# Fitting a minibinder to the helices and loops of EspC

The surface covered by this binder combined helical stretches with neighbouring loops, mixing aromatic and charged side chains. It belonged to EspC, an excreted virulence factor of the type VII (ESX) system of Actinomycetes.

Target sequence: MKTPGRIASQAGDLIREFNHETITSGTDWRFPPHAYAAIGSLAYLVRMLPQAIEQTLLPVQRTHKDGRVAVDGGGDPEAAVAELRKAAAQAVVLANRLSAAVDRMHSAVSPMGLDTRGLPEFED

The starting minibinder, 85 residues long: SAIERIERELRKLRMSPQSERDRGRILGYLALLRKYGKRLSSEMIRILFSIVIAYLEAILVDGKVSPRIIQKLQRMAEAPKRAAQ

The two are predicted to dock like this:
Amino acid sequence: MKTPGRIASQAGDLIREFNHETITSGTDWRFPPHAYAAIGSLAYLVRMLPQAIEQTLLPVQRTHKDGRVAVDGGGDPEAAVAELRKAAAQAVVLANRLSAAVDRMHSAVSPMGLDTRGLPEFED
Amino acid sequence: SAIERIERELRKLRMSPQSERDRGRILGYLALLRKYGKRLSSEMIRILFSIVIAYLEAILVDGKVSPRIIQKLQRMAEAPKRAAQ
């Protein structure tokens, strides 16, 4: 059984693989419909990011509620938790903005296709 | 033909409006394969099948299209000249 941290790492590995596979043209990565499908999948991925970010806080928040957060070097648990909450709130705002932008990419690419005019293989 | 059977199967499905637009594009590319398949290079036939598959993968999220149609198109793309006849 995979831990949540390993699951998150595997998602990153898949994006790295996607980045590698889309560097060069091939039969599966050459024309706008190929991009359309992938952008739709990325839109789905980024829509899930706000919840993932929020849920990473749960172990910390539960430990803090119990008064059991320890910080290295005698650091202040209240200050450390507050900084995490602040960073997470900003990350959620940015993830929502990213999701809206990727949705706009998907809408923009949606009407695009391969123009076959003037190609000898498509002459009557 | 196999392409005509796929076209008929796709036309029967009721879909969301976005999936219906994707279906229209799929049917357009399948029509190119049906009309020009004898003259197309194997590479162009594979490309057109890959485009159709990409749209079908986008529709699978809607839940109305069987993954079996994608598998059939993938097999057809493995023998592109035969599939486009």
């Amino acid at each position: 059984m995979k831990t949540p941290g390993r699951i998150a790492s595997q998602a990153g590995d898949l994006i790295r693989e996607f980045n590698h596979e889309t560097i060069t043209s091939g039969t599966d990565w050459r024309f706008p419909p190929h991009a359309y499908a992938a952008i739709g999948s990325l839109a789905y991925l980024v829509r899930m990011l706000p919840q993932a970010i929020e849920q990473t806080l749960l172990p910390v928040q539960r430990t803090h509620k119990d008064g059991r957060v320890a910080v290295d070097g005698g650091g202040d648990p209240e200050a450390a938790v507050a900084e995490l909450r602040k960073a997470a709130a900003q990350a959620v705002v940015l993830a929502n903005r990213l999701s809206a932008a990727v949705d706009r990419m998907h809408s923009a690419v949606s009407p695009m296709g391969l123009d076959t005019r003037g190609l000898p293989e498509f002459e009557d | 033909s196999a392409i005509e059977r796929i076209e008929r199967e796709l036309r029967k499905l009721r879909m969301s409006p976005q999936s219906e637009r994707d279906r229209g594009r799929i049917l357009g590319y399948l029509a190119l394969l049906r009309k020009y398949g004898k003259r197309l290079s194997s590479e162009m036939i594979r490309i057109l099948f890959s485009i159709v598959i990409a749209y079908l993968e986008a529709i699978l999220v809607d839940g109305k299209v069987s993954p079996r149609i994608i598998q059939k198109l993938q097999r057809m793309a493995e023998a592109p000249k035969r599939a486009a006849q």

All structures and binding effects here were computed, not measured. A script chose the changes, building each candidate on the best design so far. The changed residues were always the binder's, and their contact partners the target's.

## The aromatic patches

The first candidate had glycine in place of Leu32, which rested on target Phe122, and tryptophan in place of Ile51, which touched target Phe31 and Pro33. Following these changes, predicted binding was reduced. No reliable placement emerged; glycine may have cost packing and helix stability, or tryptophan may have been too bulky.

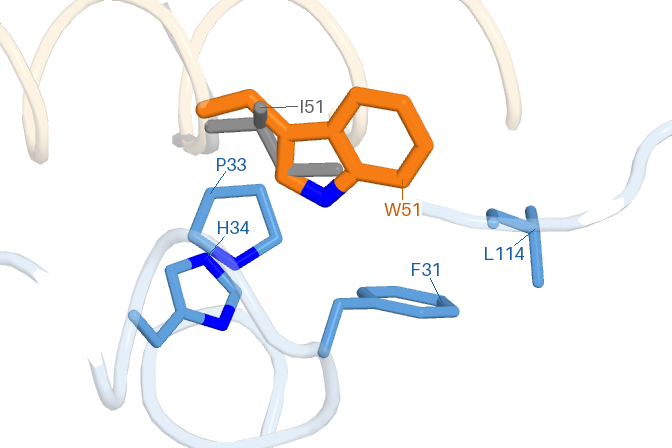
Tryptophan (orange) in place of Ile51 (gray), with target Phe31, Pro33 and His34 in blue. Throughout, dashed lines are the polar contacts of just the one model drawn; the description keeps to bonds found in a majority of the models.

Next came glutamine in place of Tyr29, alanine for Lys35 and histidine for Met44. The originals met target Pro33 and Leu114, Asp124, and Phe122, respectively. Introducing the trio lowered modelled affinity sharply. The complex was uncertain, but alanine could not have kept lysine's salt bridge.

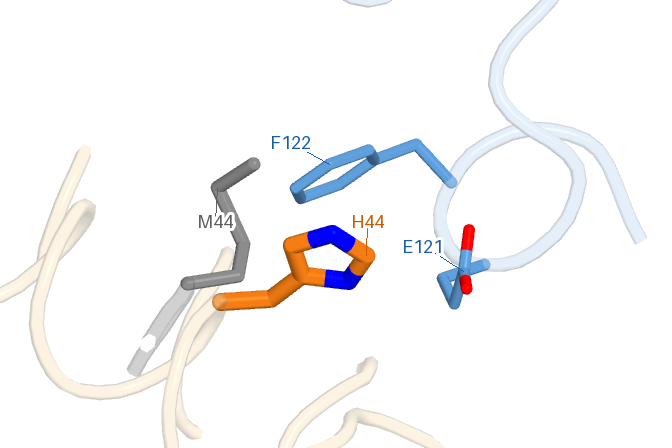
Histidine in place of Met44, near target Glu121 and Phe122.

Phenylalanine in place of binder Tyr36, which hydrogen-bonded to target Phe122 and Asp124, came with lysine for Arg25 and isoleucine for Tyr55. Arg25 had bonded to target Ser110, and Tyr55 lay on target Pro33 and Tyr36. These changes barely altered computed affinity and were not kept. Lysine retained its bond, phenylalanine lay against Phe122 and Asp124, and isoleucine still reached Pro33, suggesting that both tyrosine hydroxyls were dispensable.

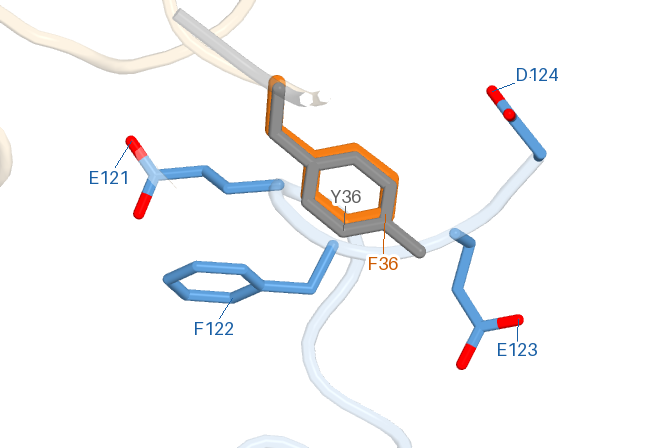
Phenylalanine in place of binder Tyr36, near target Phe122 and Asp124.

Another candidate put isoleucine in place of both Tyr29 and Tyr55, which shared target Pro33, glutamine for Glu43, paired with target Arg30, and threonine for Arg46, which grazed target Thr27. This left a weaker predicted binder, without a dependable pose. Since Ile55 had been tolerated before, the other changes seemed likelier causes.

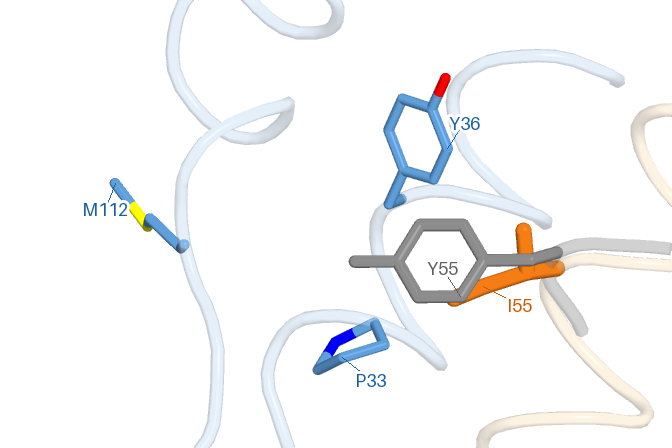
Isoleucine in place of Tyr55, near target Pro33 and Tyr36.

## The helical face and the acidic tail

Histidine in place of Arg25, which bonded to the backbone of target Ser110, was paired with methionine in place of Ala58, which brushed target Tyr36. Binding was assessed as stronger in the model, and this became the best design so far. Met58 lay on target Ala37, while His25 only skimmed Ser110 and Pro111; binder Ser50 also gained a bond to target Asp28. Methionine's longer reach plausibly helped, though neither change was tested alone.

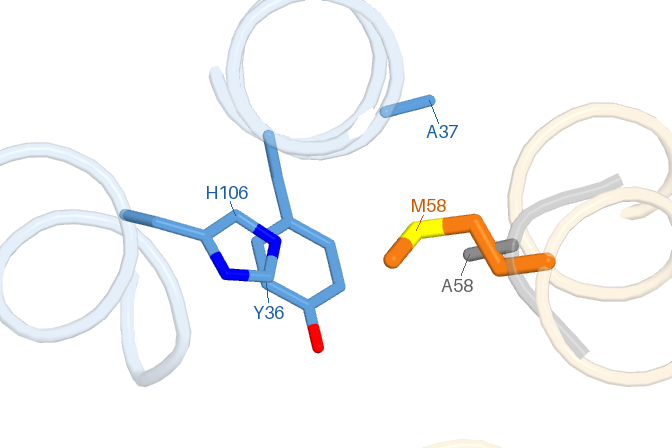
Methionine in place of Ala58, near target Tyr36, Ala37 and His106.

Leu32 and Leu40 both touched target Phe122, and Arg46 grazed target Thr27. A candidate with methionine, tyrosine and leucine in their respective places was expected to bind far more weakly. Its position was unresolved, so disturbed packing around Phe122 was only a guess.

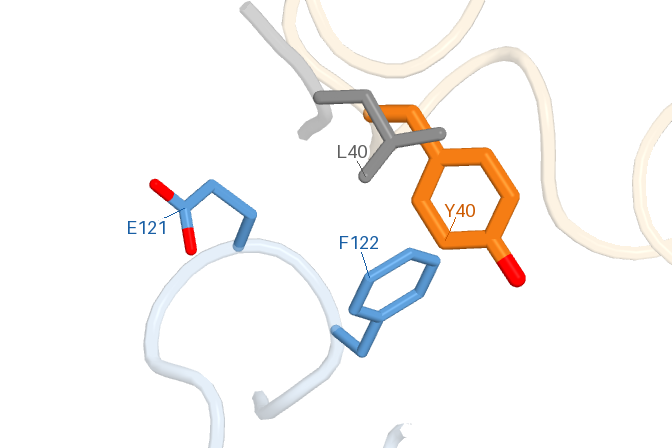
Tyrosine in place of Leu40, near target Glu121 and Phe122.

Valine then went in place of Met44, histidine in place of Ile51 and leucine in place of Met58. The first two originals shared target Phe31, and the third covered target Ala37. Afterwards, predicted binding was greatly reduced, with no trustworthy arrangement. Polar histidine and shorter valine may have suited the oily Phe31 patch poorly.

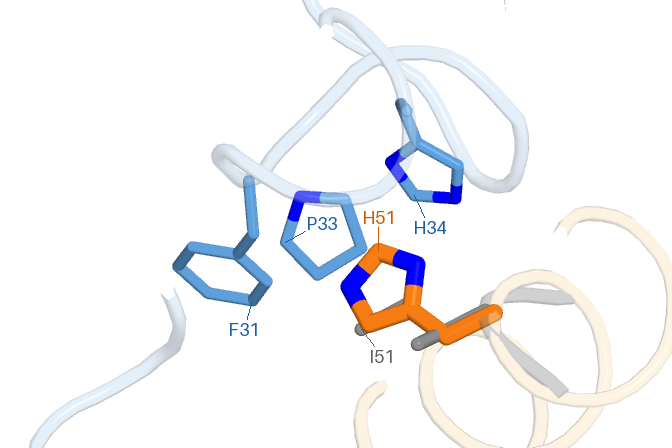
Histidine in place of Ile51, overlaid on the earlier pose near target Phe31, Pro33 and His34.

Binder Gln18, Asp22 and Tyr55 all met target Tyr36, while Leu40 lay on target Glu121 and Phe122. Introducing threonine, histidine, tryptophan and arginine, respectively, lowered computed affinity steeply. The docking was unclear, though replacing so many of one ring's partners could have disrupted its setting.

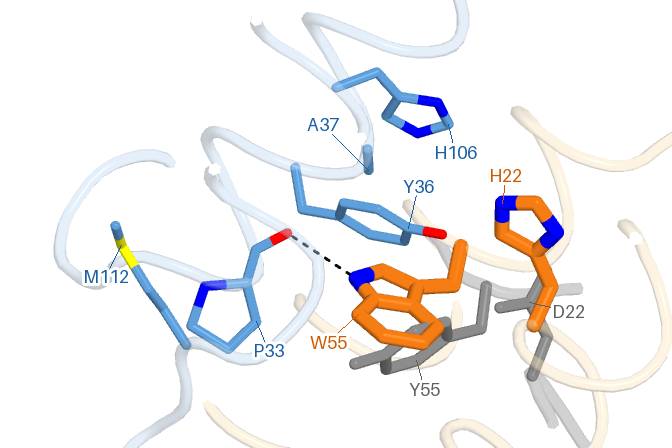
Tryptophan in place of Tyr55 and histidine in place of Asp22, around target Tyr36.

Lysine in place of Arg5 and glutamate in place of Asp62 replaced residues with no lasting target contact. The pair left predicted affinity about the same and was not kept. Both preserved their charge and neither engaged the target, which probably explained the result.

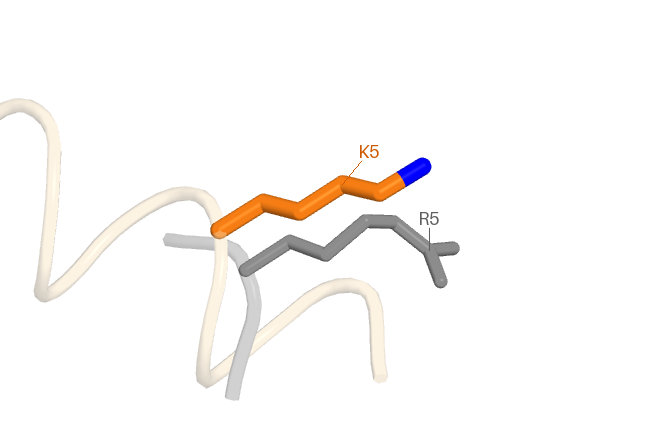
Lysine in place of Arg5, with no target residue close enough to draw.

Lysine in place of Gln18, a hydrogen-bond partner of target Tyr36, accompanied phenylalanine in place of Leu40, beside target Glu121 and Phe122. They left a much weaker binder in the model, one that could not be placed reliably. A rigid ring may have fitted leucine's space badly.

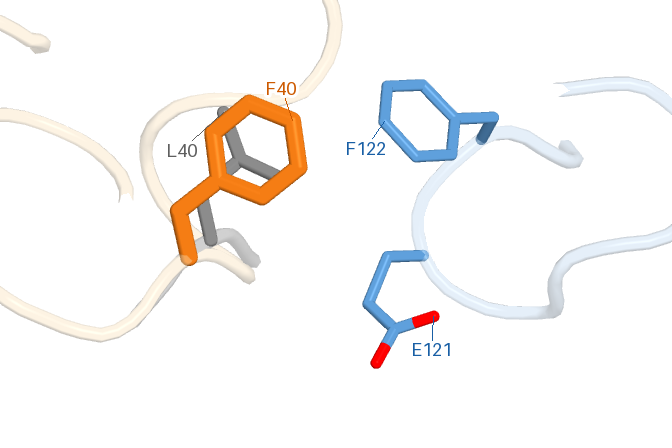
Phenylalanine in place of Leu40, near target Glu121 and Phe122.

The next candidate had threonine in place of Arg21, which lacked a steady partner, and isoleucine in place of binder Tyr36, which touched target Phe122, Glu123 and Asp124. Its computed binding was weaker and its geometry uncertain. Given the earlier tolerance of phenylalanine, the aromatic ring probably mattered.

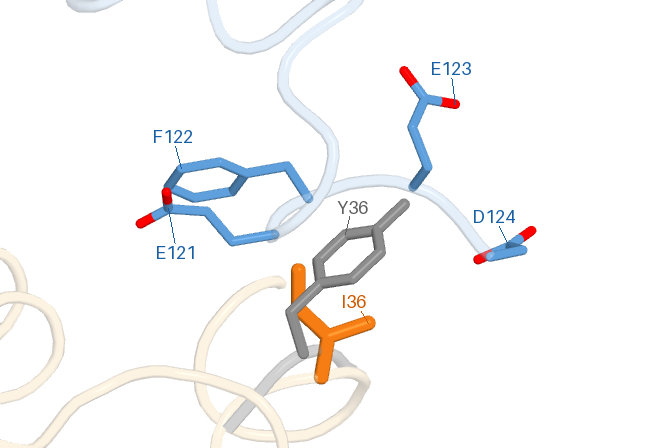
Isoleucine in place of binder Tyr36, near target Phe122, Glu123 and Asp124.

## The loops and the rim

Isoleucine went in place of Ser50, which bonded to target Thr27, Asp28 and His34, and asparagine in place of Ile51, on the target's Phe31 patch. Phenylalanine also replaced Asp22 and tyrosine replaced Glu43, partners of target Tyr36 and Arg30, respectively. This candidate was expected to bind far more weakly. No convincing complex formed, perhaps because polar contacts turned oily while an oily one turned polar.

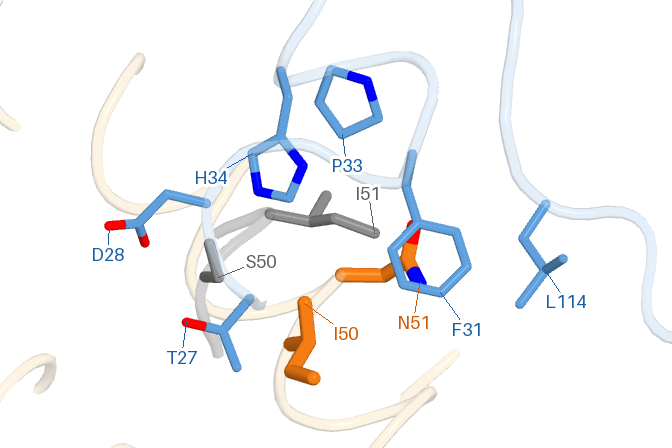
Isoleucine in place of Ser50 and asparagine in place of Ile51, near target Thr27, Phe31 and His34.

Lysine in place of Leu32, on target Phe122, came with isoleucine for Val61 and methionine for Gln74, neither previously in steady contact. Following these changes, predicted binding was greatly enhanced, and all were carried forward. Lys32 lay along target Thr116 and Phe122, Ile61 reached target Ser41 and Tyr44, and Met74 stayed unengaged. Binder Lys81 also gained a salt bridge to target Asp28. The wider footprint likely helped, with lysine's long hydrocarbon stem serving as a packing surface.

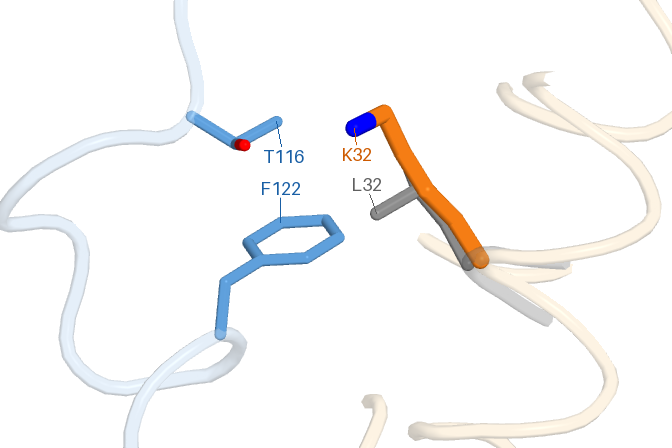
Lysine in place of Leu32, near target Thr116 and Phe122.

Threonine was then tried in place of that Lys32, with arginine in place of Leu40, its companion on target Phe122. Introducing them lowered modelled affinity sharply. Thr32 kept Phe122 but lost Thr116. Arg40 bonded to the backbone of target Glu121, yet binder Ser41 lost its own bonds to that residue. Either loss could have outweighed the gain.

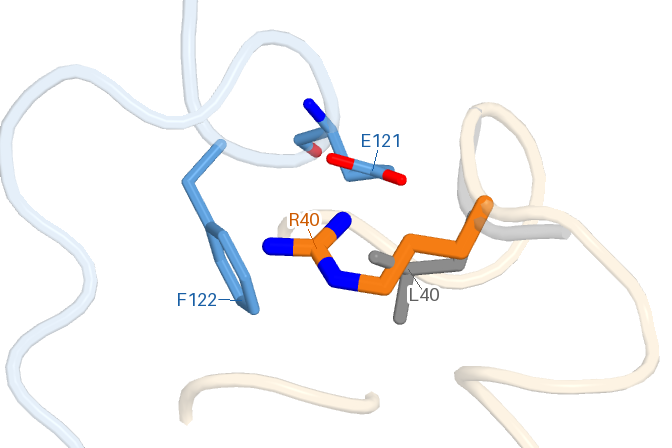
Arginine in place of Leu40, near target Glu121 and Phe122.

Histidine in place of binder Ser41 and proline in place of Ser50 replaced hydrogen-bond partners of target Glu121 and of Thr27 and His34. Leucine also replaced Met58, which covered target Tyr36, Ala37 and Gly40. Together they greatly decreased predicted affinity, leaving the pose in doubt. Proline lacks serine's hydroxyl and may also have distorted the helix.

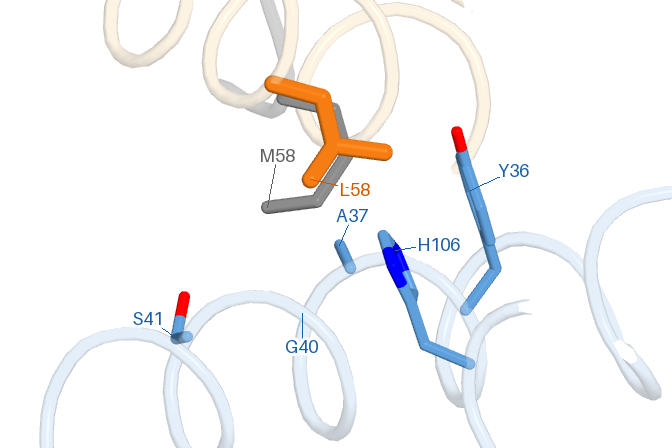
Leucine in place of Met58, overlaid on the earlier pose near target Tyr36, Ala37 and Gly40.

## Around target Phe31

Tyrosine in place of Ile47 and phenylalanine in place of Ile51 changed neighbours of target Phe31. Alongside came glutamine for His25, which skimmed target Ser110, and glutamate for the unengaged Asp62. These left a stronger predicted binder, the new best design so far. Tyr47 kept target Thr27, Arg30 and Phe31, while Phe51 held Phe31, Pro33 and His34 and added Leu114, which binder Met44 now touched too. Gln25 and Glu62 had no steady partners. Fuller packing seemingly outweighed the loss of binder Glu43's salt bridge to target Arg30.

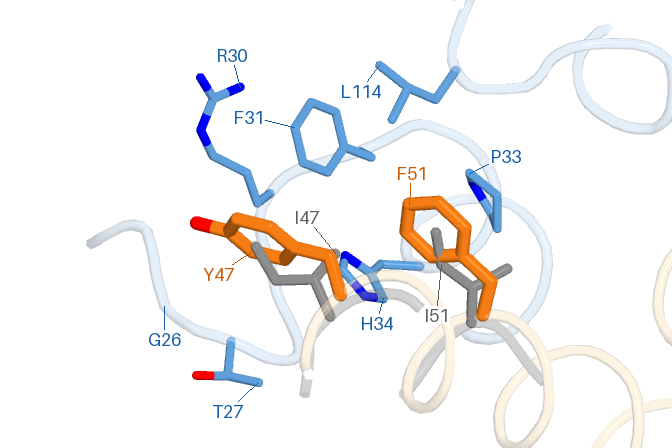
Tyrosine in place of Ile47 and phenylalanine in place of Ile51, near target Arg30, Phe31 and Leu114.

Arginine in place of Tyr47, on target Phe31, was combined with alanine for Met58, on target Ala37. Tyrosine replaced Lys35, paired with target Asp124, and lysine replaced Arg39, bonded to target Pro120 and Glu123. This candidate was expected to bind far more weakly and was discarded. Its contacts could not be read with confidence, but lost packing and a lost salt bridge were plausible causes.

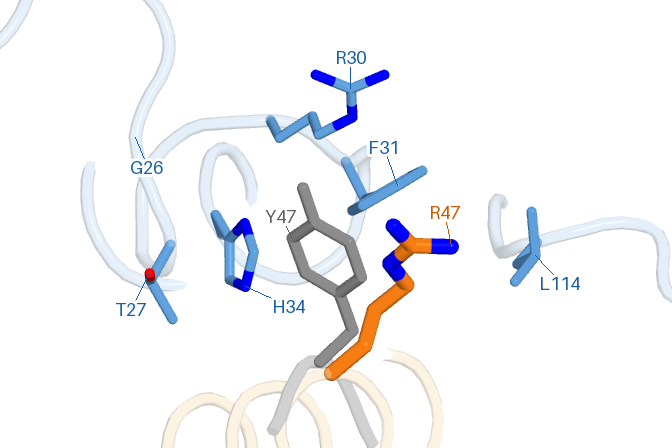
Arginine in place of Tyr47, near target Thr27, Arg30 and Phe31.

## What this surface wanted

The overall best was the candidate that introduced Tyr47 and Phe51. It also carried Gln25, Lys32, Met58, Ile61, Glu62 and Met74, and was predicted to bind far better than the start, with a confidently modelled interface.

Final sequence: SAIERIERELRKLRMSPQSERDRGQILGYLAKLRKYGKRLSSEMIRYLFSFVIAYLEMILIEGKVSPRIIQKLMRMAEAPKRAAQ

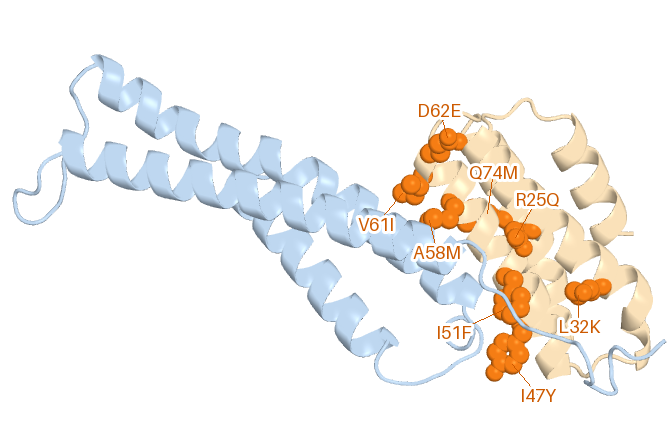
The final complex, with the target pale blue, the binder pale orange and side chains that differ from the start as orange spheres.

The predictions favored close packing around the target's phenylalanines. Target Phe122 was surrounded by a long lysine at binder position 32, an aromatic ring at 36, and Leu40, Met44 and Leu48, while the target's Phe31 patch suited tyrosine at 47 and phenylalanine at 51. Binder Tyr55, Met58 and Ile61 extended nonpolar cover along the target helix. Small hydrogen-bonding serines at binder positions 41 and 50, and positive Lys35, Arg39 and Lys81 facing the acidic loops, completed the interface.

The predictions disfavored candidates with aromatic or charged replacements for Leu40, small residues at 32, polar ones at 51, shorter ones at 58, or no serine at 50. Because every candidate combined changes, these preferences remained inferences about groups of residues rather than verdicts on any single one.